# An antibody Fv against a barrier-to-autointegration factor-like protein

The surface this Fv covers is largely helical, with an acidic patch on one side and an arginine beside hydrophobic side chains on the other. It belongs to a barrier-to-autointegration factor-like protein from Mercenaria mercenaria.

Target: MPSKKVKKFASEPVGNKHVSEVGGIGEKFGKQLEEEDYEYAKDLLIEFMRLGETERRFKRFLGKLLPRANTKHIQDCYESVAGWCDNYPKEKYLLLYPKHESEE

Starting Fv: VH: EVQLVESGGGLVQPGRSLRLSCAASGFILKYYLMHWVRQVPGKGLEWVSGIEPISGDTGYVKSVKGRFTISRDNAKNSLYLQMNSLRAEDTALYYCVKQKITSSGRYGLDSWGQGTLVTVSS VL: DIQMTQSPSTLSASVGDRVTITCRASQSIKNYLAWYQQKPGKAPKFLIYKAKKLQRGTPSRFSGSGDGTEFSLTISSLQPDDFATYYCLEYVNLPFTFGQGTKVEIK

Here is the predicted structure of the unmutated complex.
């Protein structure tokens, strides 16, 4: 069963949420991601999409940035971003392609 | 596991054309700012061209503008540099380069290929 | 276009020395400056960005400073692996500009 944090993240708009609001990412791992320039939860969403929404690639990416994270941390983070993308198919493209429709 | 593999270099006469290719793996190329950087053997680095993620807007160093065209093929996950009207001063090792970017900003050129050598000589 | 002037062109040093390389921009580039290390026959290695921030894998003996137009790269205690050529890069907007390079060689 996904954790409460995973379910909450995947069911809400991402906005400018801090990366520590992503399931599996607490204060310690959030600071480590900030050091790598992934300060916002949307940074992980965008990176997940840039990796082709591929579980293997995303988990490898996380493992490099968070060497002390265990498999549960990595799984929860993956489930959070994948679940969000499933629930917000239009909004995920807006993260990659901001404001193009409004400029037409 | 980001990899960038350049190809298409060789010996060519002045005034002729070459097309360089760069096969990218481990990421989706169109979502990054991608660049060509060149280096004359034994000399410094020179930025040549870049292509913006998504929009495909391009930029060029003054000396190649109008002669070189950067492009990408998203289906093949590949970057190209079409080099027309080649000159002796275009002789260099050409690198395919990825820029680090996040939603918060753009950063340095973090991933480099090993380069492909272009020699322009009569 | 932005001009980048890097100095010195060549620097002779011994293991253990503190070395400093400078880079000057012709106009403000804020903190959009990166540093690269290159050894013969190899692609450049990404060391520092945002003028001061170490890329993952960059040894802590490296540090960057500066903002605006004047920047420096410091190696606090030079190691044998640090003999190389160093380049700064401004990455404000296309086109980008490299400094001409600083060769750090053994004394």
């Amino acid at each position: 069963m996904p954790s409460k944090k995973v379910k909450k993240f995947a069911s809400e708009p991402v906005g400018n949420k801090h990366v520590s609001e992503v399931g599996g990412i607490g204060e310690k791992f959030g600071k480590q991601l900030e050091e790598e320039d992934y300060e916002y939860a949307k940074d992980l969403l965008i990176e997940f999409m840039r990796l082709g929404e591929t579980e293997r690639r995303f988990k490898r990416f996380l493992g490099k940035l968070l060497p002390r994270a265990n498999t549960k941390h990595i799984q929860d983070c993956y489930e959070s971003v994948a679940g969000w993308c499933d629930n917000y198919p239009k909004e995920k493209y807006l993260l990659l392609y901001p404001k193009h429709e409004s400029e037409e | 596991e980001v990899q960038l593999v350049e190809s298409g270099g060789g010996l060519v006469q002045p005034g002729r054309s070459l097309r360089l290719s760069c096969a990218a793996s481990g990421f989706i190329l169109k979502y990054y700012l991608m660049h060509w950087v060149r280096q004359v053997p034994g000399k410094g680095l020179e930025w040549v061209s870049g292509i913006e993620p998504i929009s495909g807007d391009t930029g060029y160093v003054k000396s190649v503008k109008g002669r070189f065209t950067i492009s990408r093929d998203n289906a093949k996950n590949s970057l190209y540099l079409q080099m027309n009207s080649l000159r002796a001063e275009d002789t260099a090792l050409y690198y395919c380069v990825k820029q680090k970017i996040t939603s918060s900003g753009r950063y340095g050129l973090d991933s480099w290929g090993q380069g492909t050598l272009v020699t322009v000589s009569s | 276009d932005i001009q980048m002037t890097q100095s010195p062109s060549t620097l002779s040093a011994s293991v253990g020395d503190r070395v400093t390389i400078t880079c000057r921009a012709s106009q403000s580039i804020k903190n959009y400056l990166a540093w690269y290390q290159q050894k013969p026959g190899k692609a450049p290695k990404f060391l520092i960005y945002k003028a001061k921030k170490l890329q993952r894998g960059t040894p802590s003996r490296f540090s960057g400073s500066g903002d605006g137009t004047e920047f420096s790269l410091t190696i606090s205690s030079l190691q044998p692996d640090d003999f190389a050529t160093y380049y700064c890069l401004e990455y404000v907007n296309l086109p980008f500009t490299f400094g001409q390079g600083t060769k750090v060689e053994i004394k």

Nothing here is measured; both structures and outcomes are computed predictions. Numbering is sequential along each chain. Binder residues are labelled heavy or light, and all others are the target's.

## 1. Heavy S103D and light R56K

Heavy S103 rests against K42 and hydrogen-bonds to D43 through backbone and side chain. Light R56 touches L65 and forms a salt bridge with E36. The substitutions are predicted to weaken binding sharply relative to the starting Fv, our baseline. The mutant cannot be placed reliably; a carboxylate beside D43 is a plausible culprit, though it is not tested alone.

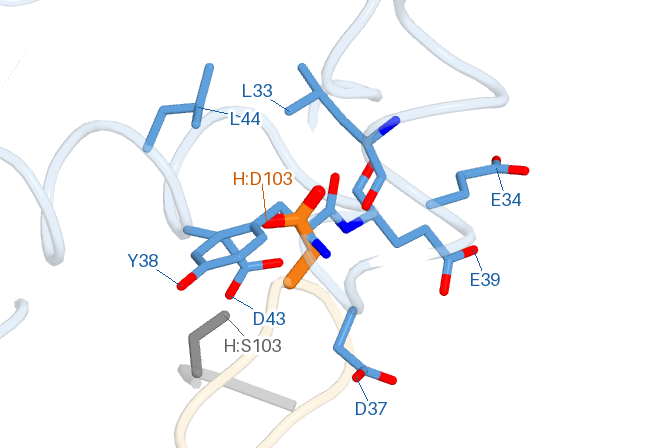
Heavy S103D laid onto the baseline pose near target D37, Y38 and D43, with the old side chain gray, the new one orange and target residues blue. Only one of the repeated predictions is pictured each time, with dashes for its possible hydrogen bonds; a bond that most other predictions lack is treated as absent in the text.

## 2. Heavy T102H and light K50Y

Heavy T102 lies against D37 and Y38, while light K50 pairs with D37. Predicted affinity falls far below the baseline's. No dependable pose emerges, but histidine may crowd the site, and tyrosine gives up a complementary charge.

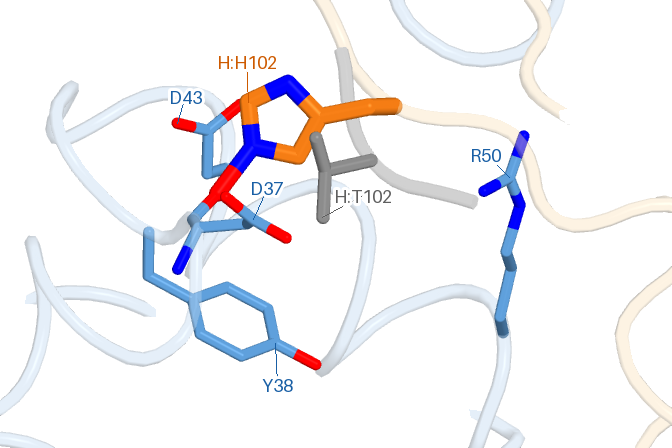
Heavy T102H with target D37, Y38, D43 and R50.

## 3. Heavy Y31W/K100R

Heavy Y31 contacts R50 and L96; heavy K100 reaches the E36 backbone and the D37 carboxylate. The computed verdict is strongly unfavorable. The binding geometry is uncertain, so it is only a guess that these chemically similar replacements are too large.

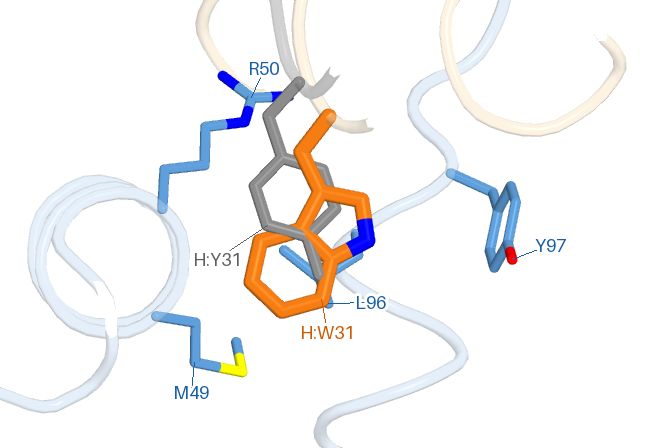
Heavy Y31W with target M49, R50, L96 and Y97.

## 4. Heavy K100M and light K30S

Heavy K100 forms a salt bridge with D37, whereas light K30 has no steady partner. This mutant is predicted to engage less strongly than the baseline. It has no trustworthy pose, though removing two lysines could reduce attraction to the acidic surface.

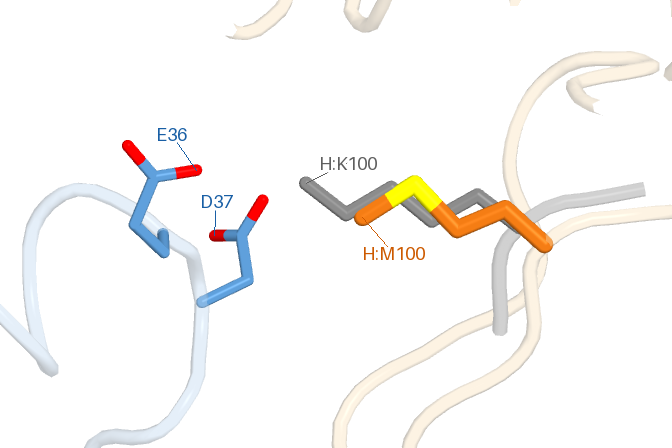
Heavy K100M with target E36 and D37.

## 5. Heavy I101L/T102S and light K50L

In CDR-H3, heavy I101 contacts R50 and heavy T102 contacts D37 and Y38; light K50 also meets D37. With these substitutions, the Fv becomes a much weaker binder in the model. Its placement is unresolved. As in mutant 2, heavy T102 and light K50 change together, so either could matter.

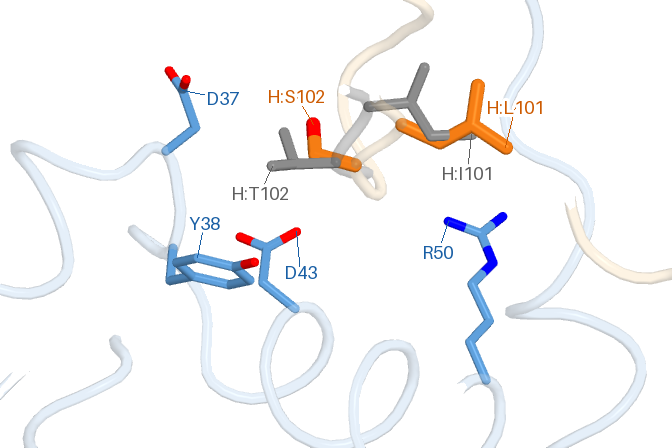
Heavy I101L/T102S with target D37, Y38 and R50.

## 6. Heavy I28Q and light Y49N

Heavy I28 lies against R50 and G52, and the framework residue light Y49 hydrogen-bonds to D37. The pair greatly weakens predicted binding. There is no reliable complex to inspect, but the amides may pack less well than the groups they replace.

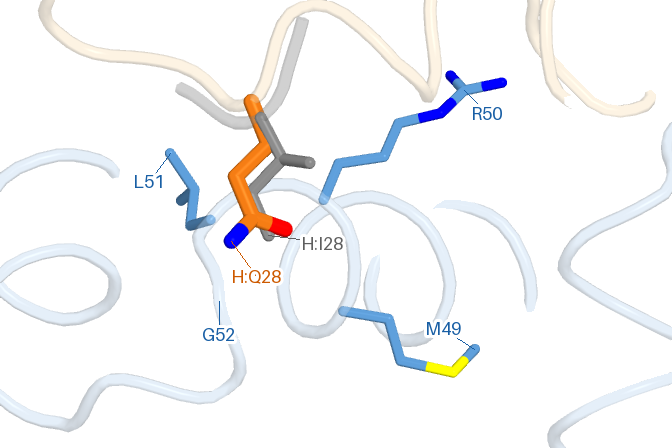
Heavy I28Q with target R50, L51 and G52.

## 7. Heavy I28V/I101F

Both isoleucines touch R50 and hydrogen-bond to it through their backbones. Predicted affinity stands above the baseline's, and this mutant takes its place.

Both new residues preserve those interactions, although heavy V28 no longer reaches G52. Heavy E1 loses its R60 salt bridge, and light K53 its packing against E35. The contacts do not explain the gain; perhaps the aromatic ring suits the neighboring arginine.

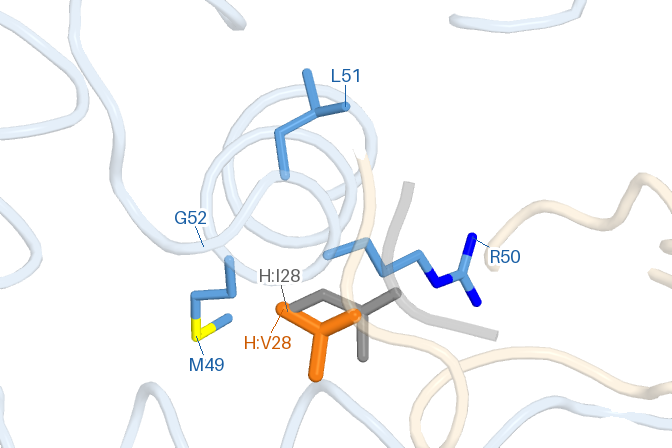
Heavy I28V with target R50, L51 and G52.

## 8. Heavy K30L/F101I/D110E

Of these three, only heavy F101 steadily contacts the target, at R50. The prediction is strongly unfavorable, with no settled pose. That fits a useful role for the ring, but isoleucine allowed a pose in the starting Fv, so the other substitutions may contribute.

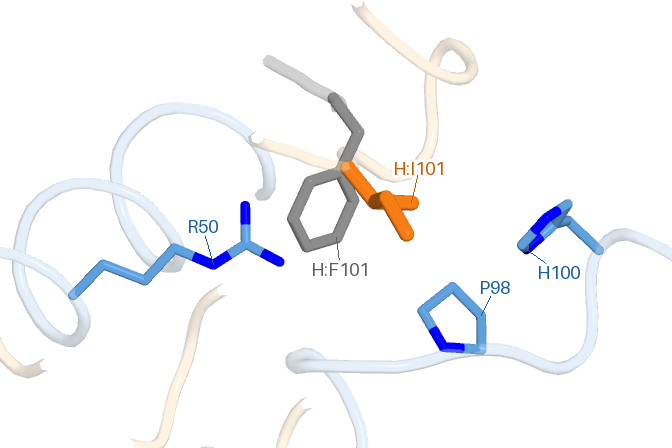
Heavy F101I with target R50, P98 and H100.

## 9. Heavy F27L/Y31K and light Y32S

Heavy Y31 nestles against M49, R50 and L96. Heavy F27 only grazes R50, L51 and R57, as light Y32 does E101. The modelled mutant binds far less strongly than the baseline.

Heavy K31 still reaches R50 and L96 and bonds to the M49 backbone, but light S32 has no steady contact and heavy K100 loses D37. Removing three aromatic rings may undermine loop packing.

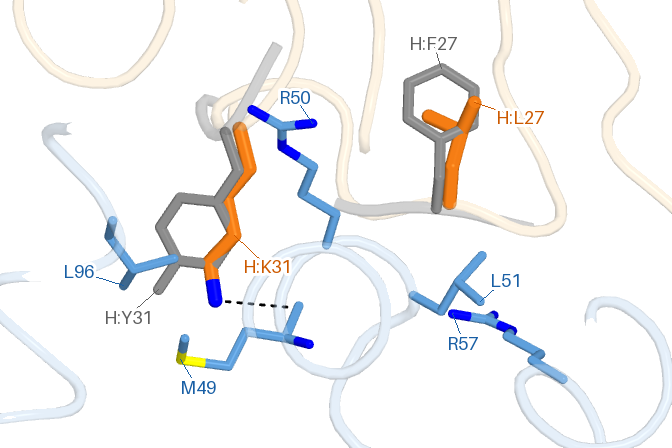
Heavy F27L/Y31K with target M49, R50, R57 and L96.

## 10. Heavy Y32Q and light V92Y

Heavy Y32 hydrogen-bonds to E47 and leans on R50; light V92, in CDR-L3, has no regular partner. Once both are substituted, the Fv is predicted to bind more tightly and becomes the baseline.

Heavy Q32 keeps R50 but loses E47, while light Y92 reaches E101. Heavy Y31 gains Y93, and heavy L33 and heavy R106 settle against P98. This broader hold near the target's C-terminus probably outweighs the losses, which include heavy Y31's backbone bond to R50.

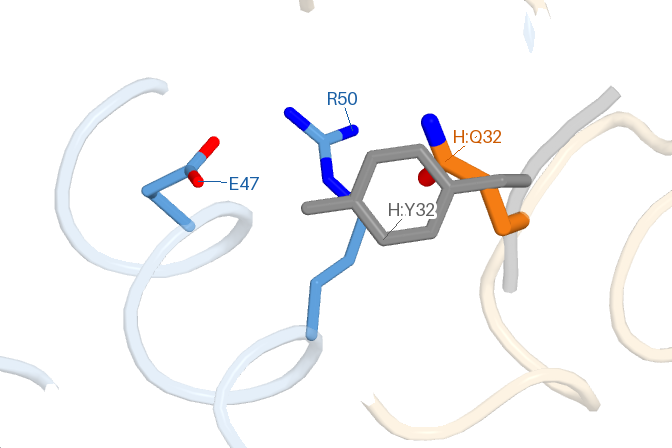
Heavy Y32Q with target E47 and R50.

## 11. Light Y32H/N93K

Light Y32 now rests on E101, and light N93 makes no lasting contact. The substitutions leave predicted binding about unchanged and are not kept. Light H32 adds a hydrogen bond to E101 and light K93 stays free, while heavy Y107 loses D37, possibly an even trade.

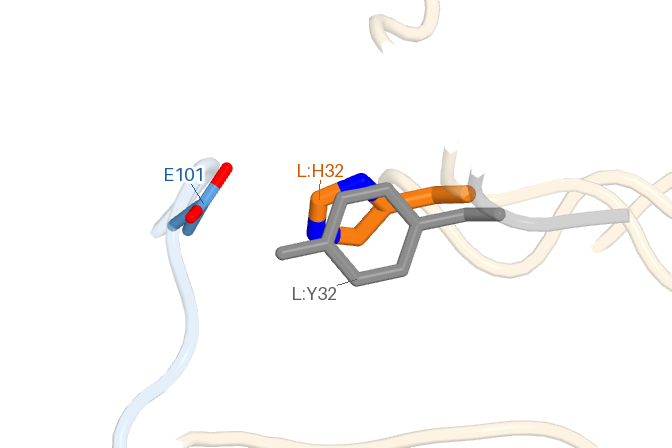
Light Y32H with target E101.

## 12. Heavy S104T/R106P

Heavy S104 skims E39, Y40 and D43; heavy R106 covers P98 and bonds to the K99 backbone. Computed affinity drops below the baseline's.

Heavy T104 packs against Y40, but heavy P106 merely brushes K99, and light K50 loses its D37 salt bridge. Proline cannot donate arginine's hydrogen bond and may also distort CDR-H3.

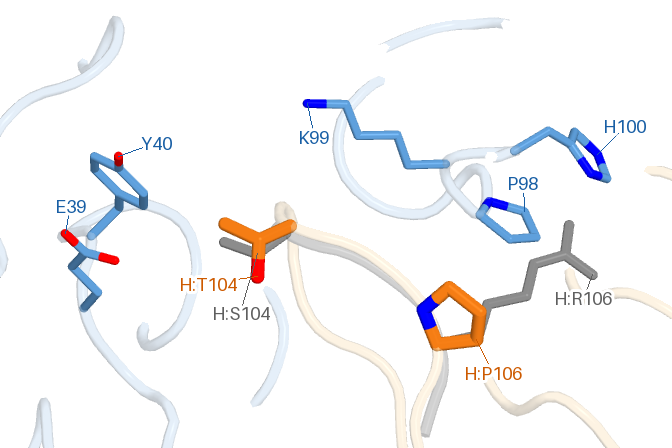
Heavy S104T/R106P with target Y40, P98 and K99.

## 13. Heavy K100M and light N93K/L94Y

Heavy K100 pairs with D37, while neither light residue holds the target. The computed call is favorable, and all three substitutions enter the baseline.

Heavy M100 lies against Y38, heavy F101 shifts its packing from R50 to I46, and heavy V28 stops packing against R50. Light K30 gains a salt bridge with E104. Light K93 scarcely meets E101 and light Y94 has no steady contact, so any contribution from them is probably indirect. Heavy K100M also appeared in the unfavorable mutant 4, which lacked light K30; its value may depend on its surroundings.

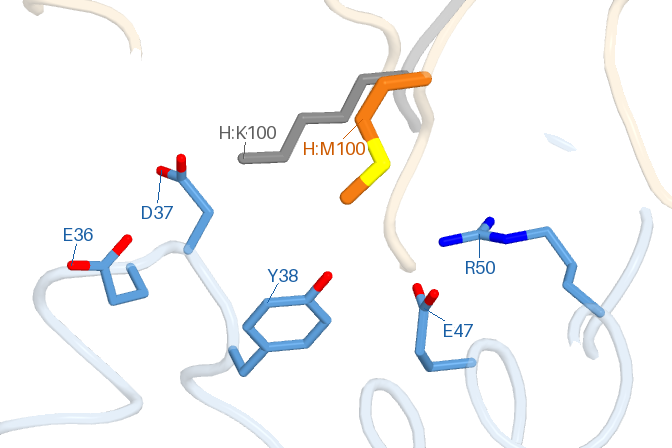
Heavy K100M with target D37, Y38, E47 and R50.

## 14. Heavy L33A/R106K and light Y92F

Heavy L33 and heavy R106 both touch P98, the arginine also bonding to H100 and the backbones of P98 and K99. Light Y92 rests on E101. This mutant is expected to bind much less strongly than the baseline.

Heavy A33 loses contact, heavy K106 keeps P98 packing without the hydrogen bonds, and light F92 hardly reaches E101. Light K30 also loses its E104 salt bridge. Each replacement removes atoms that seem to secure the target's tail.

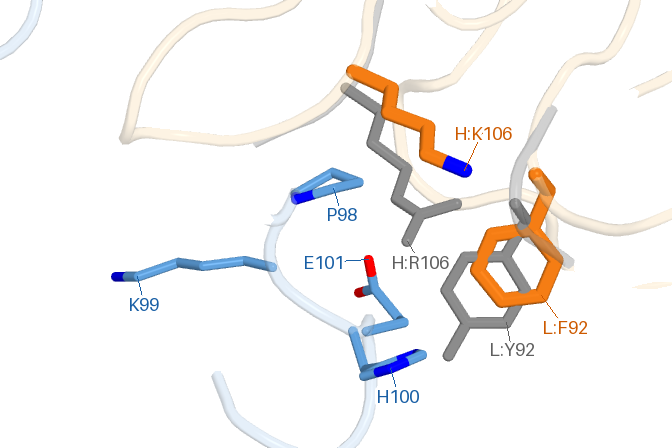
Heavy R106K and light Y92F with target P98, K99, H100 and E101.

## 15. Heavy L33K and light K30N

Heavy L33 sits on P98, and light K30 pairs with E104. With both replaced, the Fv becomes a far weaker predicted binder than the baseline.

Heavy K33 finds a salt bridge with E101, but light N30 is disengaged, heavy F101 leaves I46, and heavy R106 loses its P98 packing and K99 bond. The new charge pair apparently cannot repay that disruption.

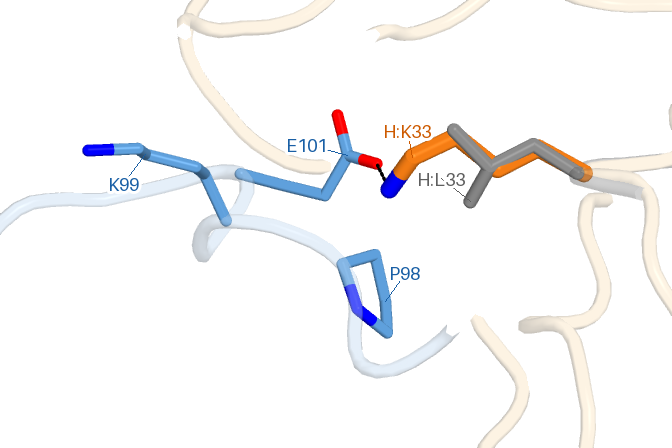
Heavy L33K with target P98, K99 and E101.

## The resulting design

Mutant 13 is the best overall, predicted to bind far better than the start, with a confidently modelled interface. It carries heavy I28V/Y32Q/K100M/I101F and light V92Y/N93K/L94Y.

Final Fv: VH: EVQLVESGGGLVQPGRSLRLSCAASGFVLKYQLMHWVRQVPGKGLEWVSGIEPISGDTGYVKSVKGRFTISRDNAKNSLYLQMNSLRAEDTALYYCVKQMFTSSGRYGLDSWGQGTLVTVSS VL: DIQMTQSPSTLSASVGDRVTITCRASQSIKNYLAWYQQKPGKAPKFLIYKAKKLQRGTPSRFSGSGDGTEFSLTISSLQPDDFATYYCLEYYKYPFTFGQGTKVEIK

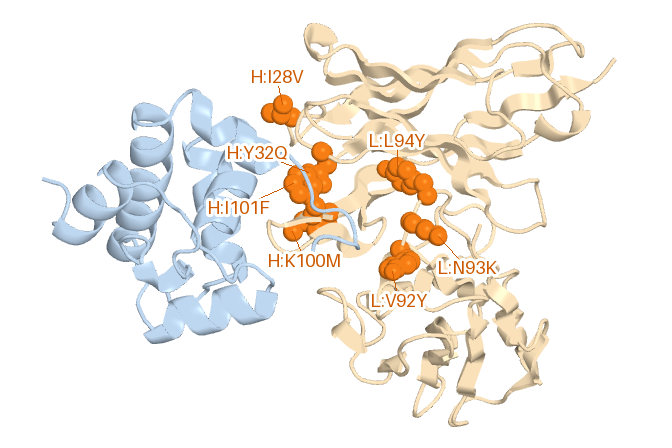
The final complex, with the target pale blue, the binder pale orange and side chains that differ from the start as orange spheres.

## What the target wants

Because substitutions always come in groups, individual preferences remain inferences. At the acidic patch, the predictions favor positive charges and small hydroxyl groups: light K50 and light K53 at D37, supported by light Y49 and heavy T102, with light R56 at E36 and heavy S103 at D43.

Around Y38, I46, R50 and L96, they favor aromatic or hydrophobic packing from heavy Y31, heavy M100 and heavy F101, with heavy V28 bonding backbone to backbone with R50. Along the tail, they favor hydrophobic heavy L33 on P98, the hydrogen-bonding guanidinium of heavy R106, light Y92 against E101 and positive light K30 opposite E104.

They argue against placing an acid beside D43, removing the charge of light K50, stripping several aromatic rings at once, or trading P98 packing for a salt bridge.